# Design review: a minibinder against a Rieske domain protein

Target, a Rieske (2Fe-2S) domain protein from Pseudomonadota: MSWIKTIETARLADEGVACAEAAGRRIAFYEVEGEFFATDDLCTHGRAFLSDGYLDGHMIECPLHQGLFDVRTGAPCGAPCTEAIRTYPVRVEDGVLHVMVEEG

Starting design, a 91-residue minibinder: NLLREAARYIRELIEILKNSRSREGRRRARRIERYFERNKGLFGAEQLARFAERITRSAIRLGDLSDEDRRRLARLARKFARLVAAARAAQ

Structure prediction before any mutation:
């Protein structure tokens, strides 16, 4: 596992969510109340991206199935989603998001 | 049809939210508008009505709208709830 440099935090200013690639994975980043979070971008059903969703508080809504996930834990918040989204550690260095992922 | 009816009420919802007295509320309205436009091809009538009902009820609770606009949102929330029920009955 390694910290991978990705996108600037400014990319989150308008929508609160943006995506980036890290180690061959599509990652969604979120900003909530000055804190940053990261999950897989591909929804558990595999047909929509959470970065195209609607962020309300700590809940990201998938645009396809309207499943809600807590960005802090990846936990689903009721039907139709029962499977958690994978989360990743995040840190900010010099205004740039870094995410910890396994390379592969 | 139910999808066109839901979309019409959502346009009214967005216009009301743009009347927010706070900068945060107006920014939220723009986010909702972009979300709807970006994904409208993915929504069925029930999905759209459920999303809109949830957003409407959240906006009523935030309290950054006039009393008149809040009452308009309350009426819209009931309309969206009716559309959810109608869409389920049609499936």
């Amino acid at each position: 596992m390694s910290w991978i440099k990705t996108i600037e935090t400014a990319r989150l200013a308008d929508e609160g969510v943006a995506c980036a690639e890290a180690a061959g994975r599509r990652i969604a980043f979120y900003e909530v109340e000055g804190e940053f979070f990261a999950t897989d971008d591909l929804c558990t059903h595999g047909r929509a991206f959470l970065s195209d969703g609607y962020l309300d508080g700590h809940m990201i809504e998938c645009p396809l199935h309207q499943g809600l996930f807590d960005v802090r834990t990846g936990a689903p918040c009721g039907a139709p989603c029962t499977e958690a989204i994978r989360t990743y550690p995040v840190r900010v260095e010099d205004g740039v998001l870094h995410v910890m992922v396994e390379e592969g | 049809n139910l999808l066109r009816e839901a979309a019409r009420y959502i346009r009214e919802l967005i216009e009301i939210l743009k009347n927010s007295r706070s900068r945060e509320g107006r920014r939220r309205a723009r986010r909702i508008e972009r979300y709807f436009e970006r994904n409208k091809g993915l929504f069925g009538a029930e999905q759209l009505a459920r999303f809109a009902e949830r957003i409407t009820r959240s906006a009523i609770r935030l309290g950054d709208l006039s009393d008149e606009d809040r009452r308009r949102l309350a009426r819209l929330a009931r309309k969206f709830a009716r559309l959810v029920a109608a869409a389920r009955a049609a499936q």

The site on the target combines acidic residues (D14, E15, D52, D56 and E61) with an uncharged surface formed by G53, Y54, P63, L64, Q66 and L68. The binder faces it with helices 2 and 3. All structures and binding outcomes here are computed, and none is measured. Each trial starts from the best design so far and is compared with it.

## The P63 loop and the acidic side chains

In trial 1, L42F leaves predicted binding essentially unchanged. Binder L42, in helix 2, rests against target P63, while the phenylalanine finds no lasting partner. That contact appears dispensable.

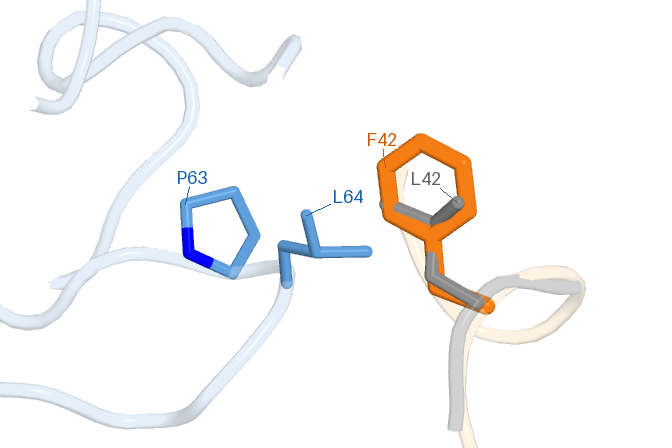
L42F near target P63 and L64, with the old side chain in gray, the new one in orange and target residues in blue. Each close-up shows one of several predicted models, with close polar atoms joined by dashes; some don't hold up in repeat predictions, and the text doesn't count them.

Trial 2, R34Y, is predicted to weaken binding. Binder R34, in helix 2, forms salt bridges with target D14 and E15. With tyrosine there, the complex cannot be modelled reliably, plausibly because a neutral ring cannot replace the charge pairing.

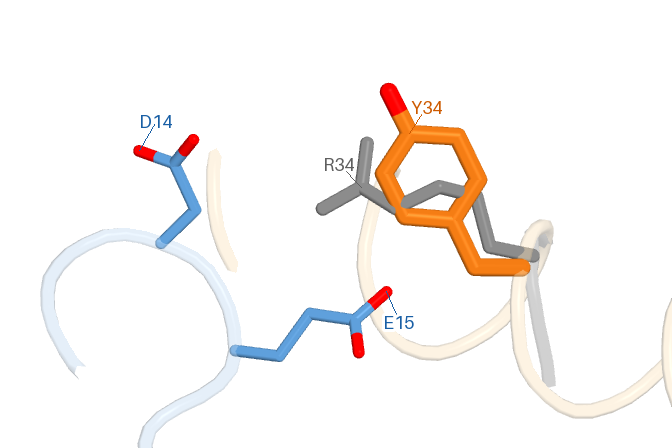
R34Y beside target D14 and E15.

L42F/R54A, in trial 3, underperforms severely in silico. The changes remove the leucine next to target P63 and the helix 3 arginine that pairs with target E61, and no dependable binding geometry emerges. Since L42F alone is neutral, the loss of R54 is the likely cause.

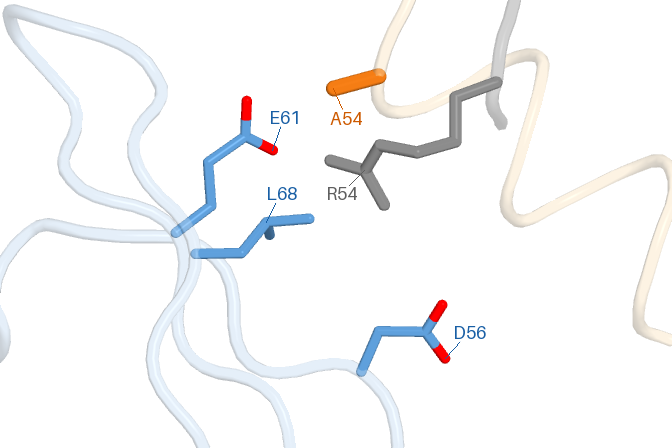
R54A with target D56, E61 and L68.

## Helices 1 and 2 and the edges of the site

Trial 4, Y9R/R30M, outperforms the starting design in silico and is carried forward. Neither position 9 in helix 1 nor position 30 in helix 2 has a steady target contact before or after. Hydrogen bonds to the target backbone shift elsewhere: binder R31 trades D14 for L55, R38 gains G53, and Q47 gains P63. The benefit may be indirect, and cannot be assigned to either change alone.

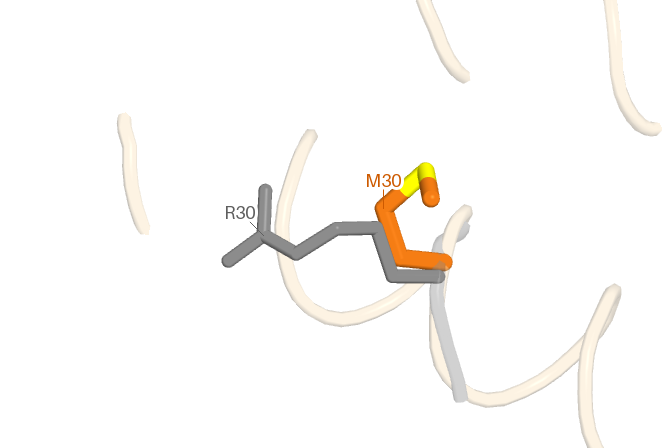
R30M, with no target residue near enough to draw.

With L42M in trial 5, predicted binding is reduced. The side chain moves from target P63 to L64, and binder Q47 loses its bond to the P63 backbone, although binder R28 gains a salt bridge to target D56. L42F also gives up P63 at no cost, so that loss alone does not explain the result.

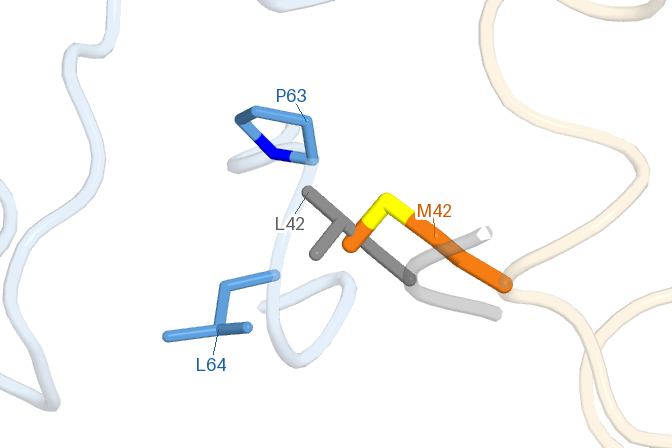
L42M beside target P63 and L64.

The predicted effect of R28F, in trial 6, is negative. Binder R28, in helix 2, only grazes target Y54 and D56, and phenylalanine keeps just the slight contact with Y54. Removing a positive charge near D56 may be the cost, despite a new salt bridge from binder R38 to target E15.

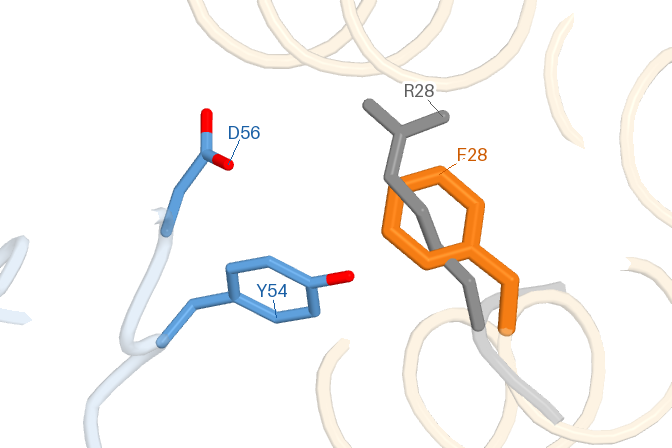
R28F near target Y54 and D56.

Trial 7, R34E, is predicted to impair binding greatly. The arginine's salt bridge to target E15 is gone, and the binder's placement becomes uncertain. Glutamate probably repels target D14 and E15, which fits a larger penalty than that of neutral tyrosine.

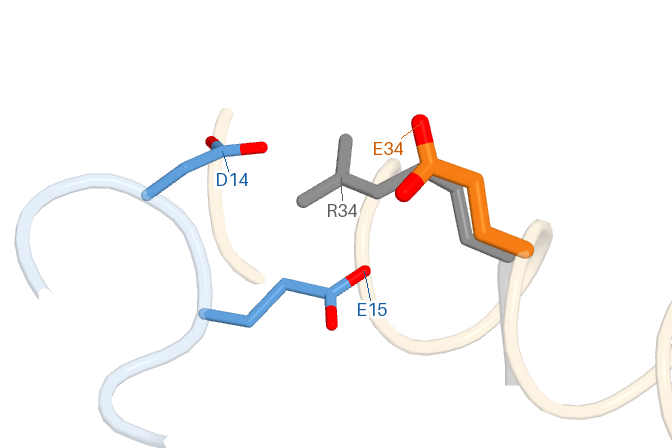
R34E beside target D14 and E15.

## Around Y54 and Q66, and the helices behind the interface

In trial 8, I32M/Q47H underperforms in silico. Position 32, in helix 2, still lies against target Y54. Position 47, in helix 3, still touches target Q66 but loses its bond to the P63 backbone. Binder F51 and I55 both leave target Y54, and F51 also leaves E61, while binder Y35 gains a bond to E61 and R54 meets Y54. Disturbed hydrophobic packing is a plausible cause, but neither change is tested alone.

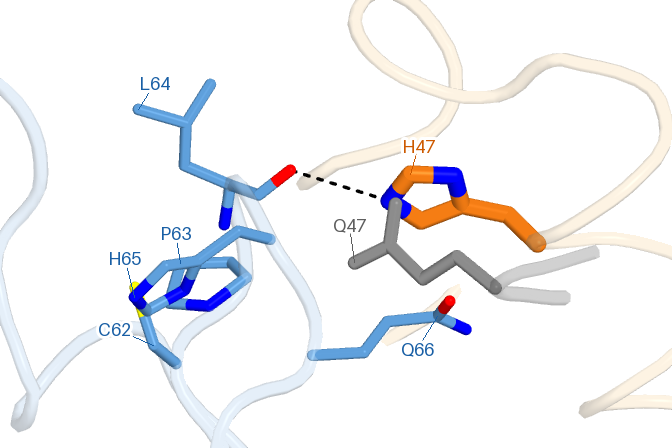
Q47H against the target segment from C62 to Q66.

Trial 9, K18R, is predicted to strengthen binding, and joins Y9R/R30M in the best design so far. Neither side chain at this helix 1 position holds a target contact. Elsewhere the binder engages target D14 through packing by M30, a backbone bond from R31 and a salt bridge from R34, while R31 releases target Y54 and L55. How the change produces this shift is unclear.

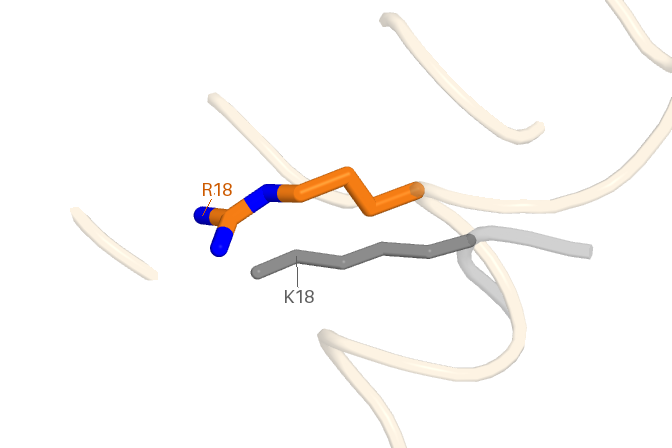
K18R, with no target residue within drawing range.

Y35N reduces predicted binding in trial 10. Binder Y35, in helix 2, spans target G53, Y54 and P63, whereas the smaller asparagine reaches only Y54. Binder R38, Q47 and R50 also lose hydrogen bonds to target G53, P63 and Q66, respectively, though F43 picks up a contact with Q66. Asparagine probably covers too little of this surface.

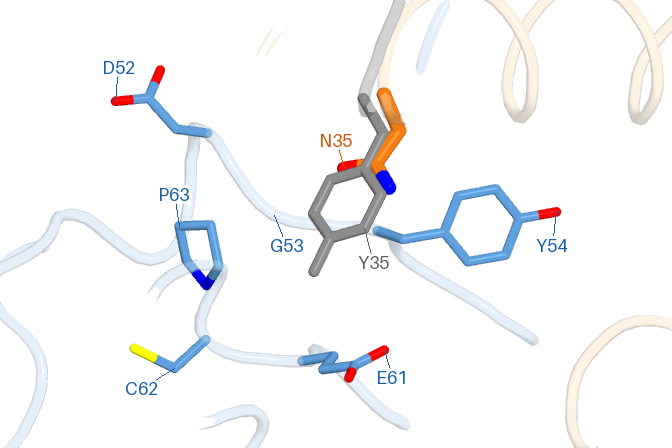
Y35N among target residues including G53, Y54, E61 and P63.

For Q47T/R78A in trial 11, the predicted effect is neutral. Threonine stays against target Q66 but lacks the hydrogen bonds that Q47 makes with P63 and Q66. Binder R50 also loses its bond to Q66, while Y35 gains one to target E61. Position 78, in helix 4, has no regular contact in either form. The lost bonds seem dispensable or compensated.

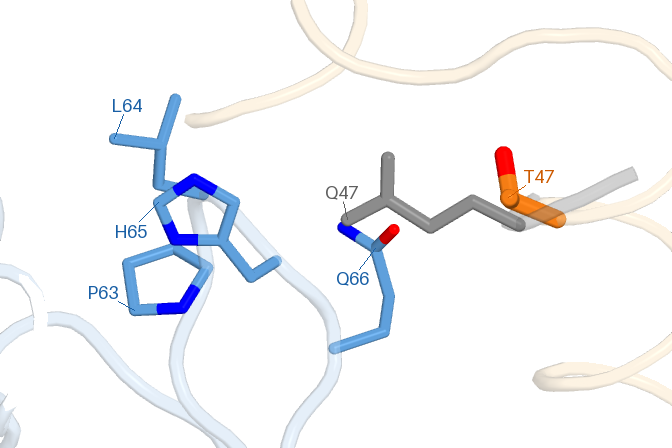
Q47T beside target P63, L64, H65 and Q66.

Trial 12, I55V/R61K, performs about as well in silico as the best design so far. Both changes are conservative and lie in helix 3: valine keeps the contact with target Y54, and binder position 61 remains without a steady partner. Binder S58 loses its hydrogen bond to target D56, and Y35 gains one to target E61.

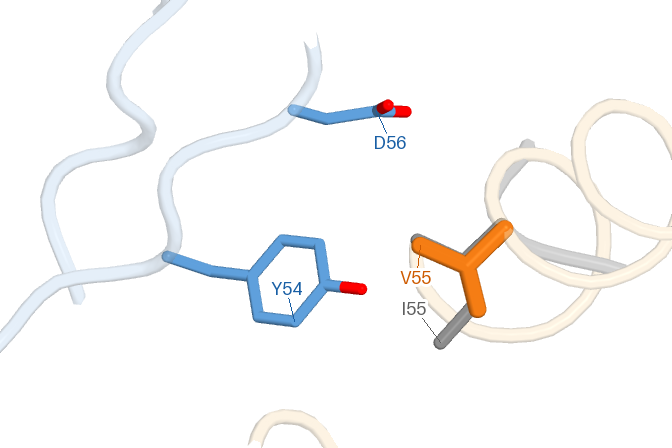
I55V near target Y54 and D56.

In trial 13, Q47P is predicted to impair binding. Proline touches target Q66 but loses the hydrogen bonds to P63 and Q66, and binder R38 and R50 lose theirs to target G53 and Q66. The threonine variant tolerates most of these losses, so proline's rigid backbone, which lacks an amide hydrogen, may be the real difficulty.

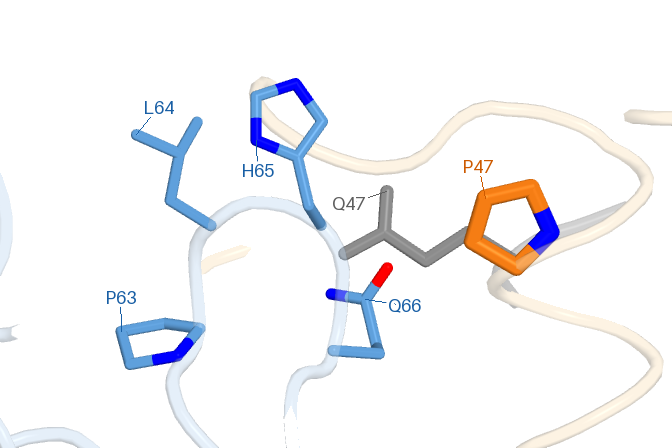
Q47P alongside the target segment from P63 to Q66.

## D56, P63 and the surface between them

Predicted binding is essentially unchanged by S58K in trial 14. The helix 3 serine hydrogen-bonds to target D56, and lysine instead lies along that residue and forms a salt bridge. Any gain may be offset elsewhere, as binder R34 loses target E15 and R54 loses target L68.

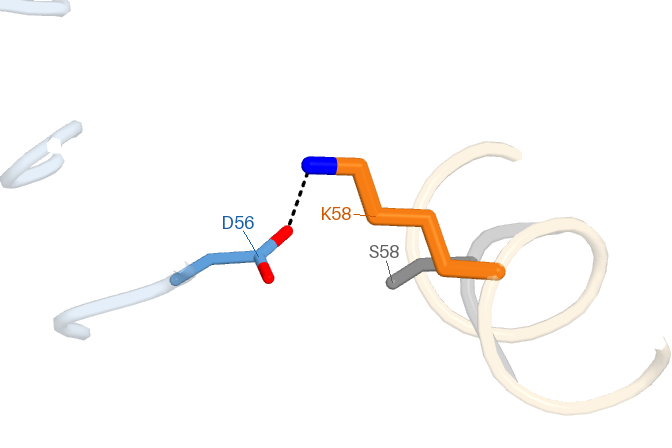
S58K beside target D56.

Trial 15, N39M, is predicted to improve binding by a large margin and is carried forward. Binder N39, in helix 2, bonds to the backbone of target D52 and touches P63, and methionine keeps only the P63 contact. Binder F43 now joins it there, while R31 gains target Y54 and the A13 backbone. Contacts from binder M30 to D14, Y35 to P63 and R38 to E15 disappear. A flexible nonpolar side chain probably suits the proline ring better than an amide does.

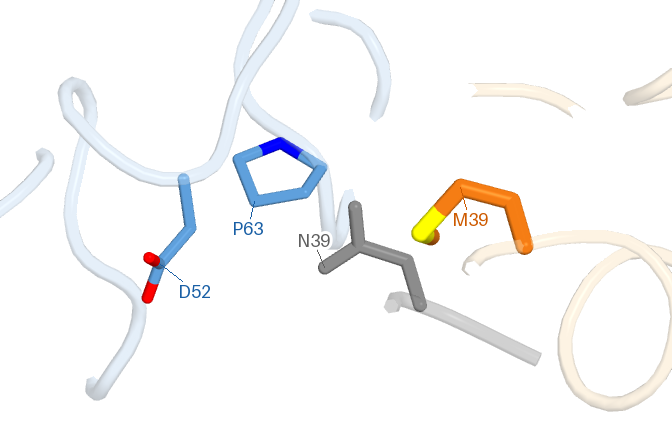
N39M with target D52 and P63.

F43R, in trial 16, has a negative predicted effect. Binder F43, in the loop between helices 2 and 3, sits against target P63 and Q66. Arginine instead bonds to the P63 backbone and touches L64, and binder Y35 gains a bond to target E61. The polar contacts apparently do not repay the lost aromatic packing.

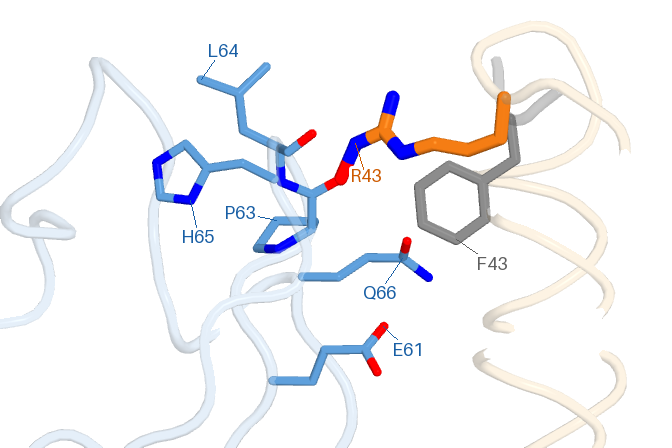
F43R near target E61, P63, L64, H65 and Q66.

In trial 17, S58I sharply reduces predicted binding. Isoleucine touches target D56 without the serine's hydrogen bond. Binder R54 loses its salt bridge to D56, and R31 comes away from target Y54. Trial 12 loses the serine's bond harmlessly and lysine is tolerated, so the likelier problem is a branched hydrophobic group crowding the carboxylate.

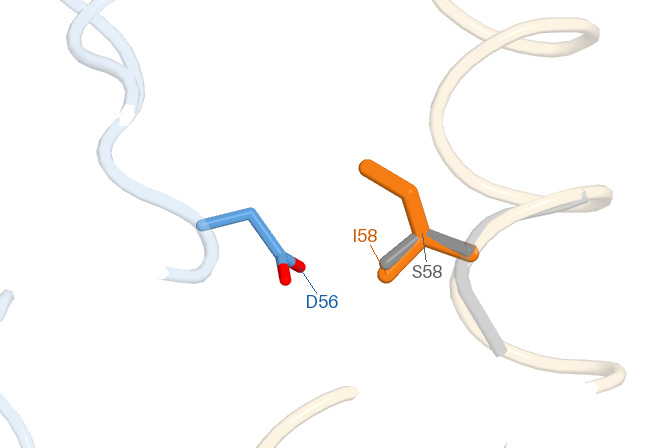
S58I beside target D56.

Trial 18, Y35F, underperforms heavily in silico. Phenylalanine keeps target G53 and Y54 and adds P63, while binder R31 loses Y54. These contacts do not explain so large a drop. The tyrosine hydroxyl appears to matter, although its bond to target E61, seen in several variants, is not a steady feature of the best design so far.

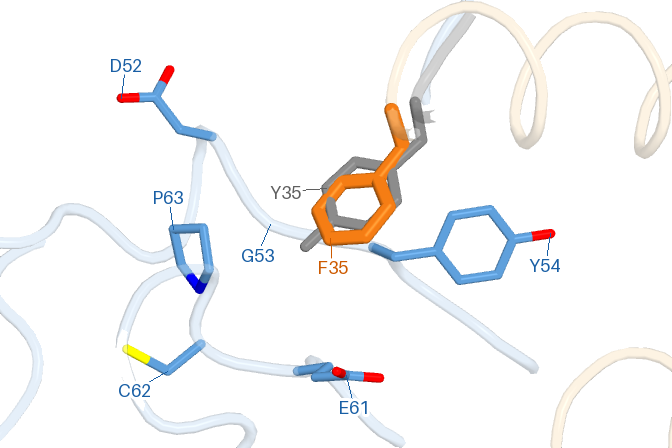
Y35F among target residues including G53, Y54, E61 and P63.

## The whole interface

The best design overall carries Y9R/K18R/R30M/N39M. It far outperforms the starting design in silico, and its interface is predicted with confidence.

Final sequence: NLLREAARRIRELIEILRNSRSREGRRRAMRIERYFERMKGLFGAEQLARFAERITRSAIRLGDLSDEDRRRLARLARKFARLVAAARAAQ

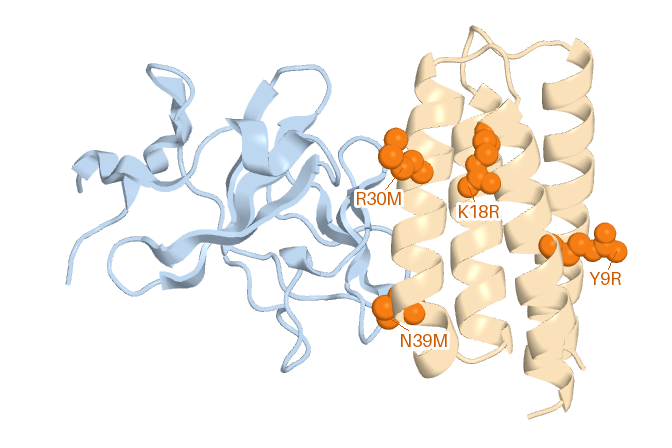
The final complex, with the target in pale blue, the binder in pale orange and the side chains that differ from the start as orange spheres.

The predictions favor a hydrophobic center flanked by positive charge. Binder I32, Y35, F51 and I55 cover target Y54. Position 35 prefers tyrosine to both asparagine and phenylalanine, while position 55 appears to accept valine. At target P63, the predictions favor methionine at binder position 39 and phenylalanine at 43 over the polar alternatives tried.

Around that center, they favor arginine at binder position 34 for target D14 and E15, at 54 for D56 and E61, and at 28 for D56. Binder position 58, also facing D56, suits a polar side chain such as serine or lysine. Near target Q66, binder position 47 accepts glutamine and apparently threonine. R9, R18 and M30 belong to the favored design despite having no steady target contact in it.

The predictions argue against removing or reversing the charges that face the target's acidic residues, dropping the hydroxyl of binder Y35, and placing methionine at binder position 42, proline at 47 or isoleucine at 58.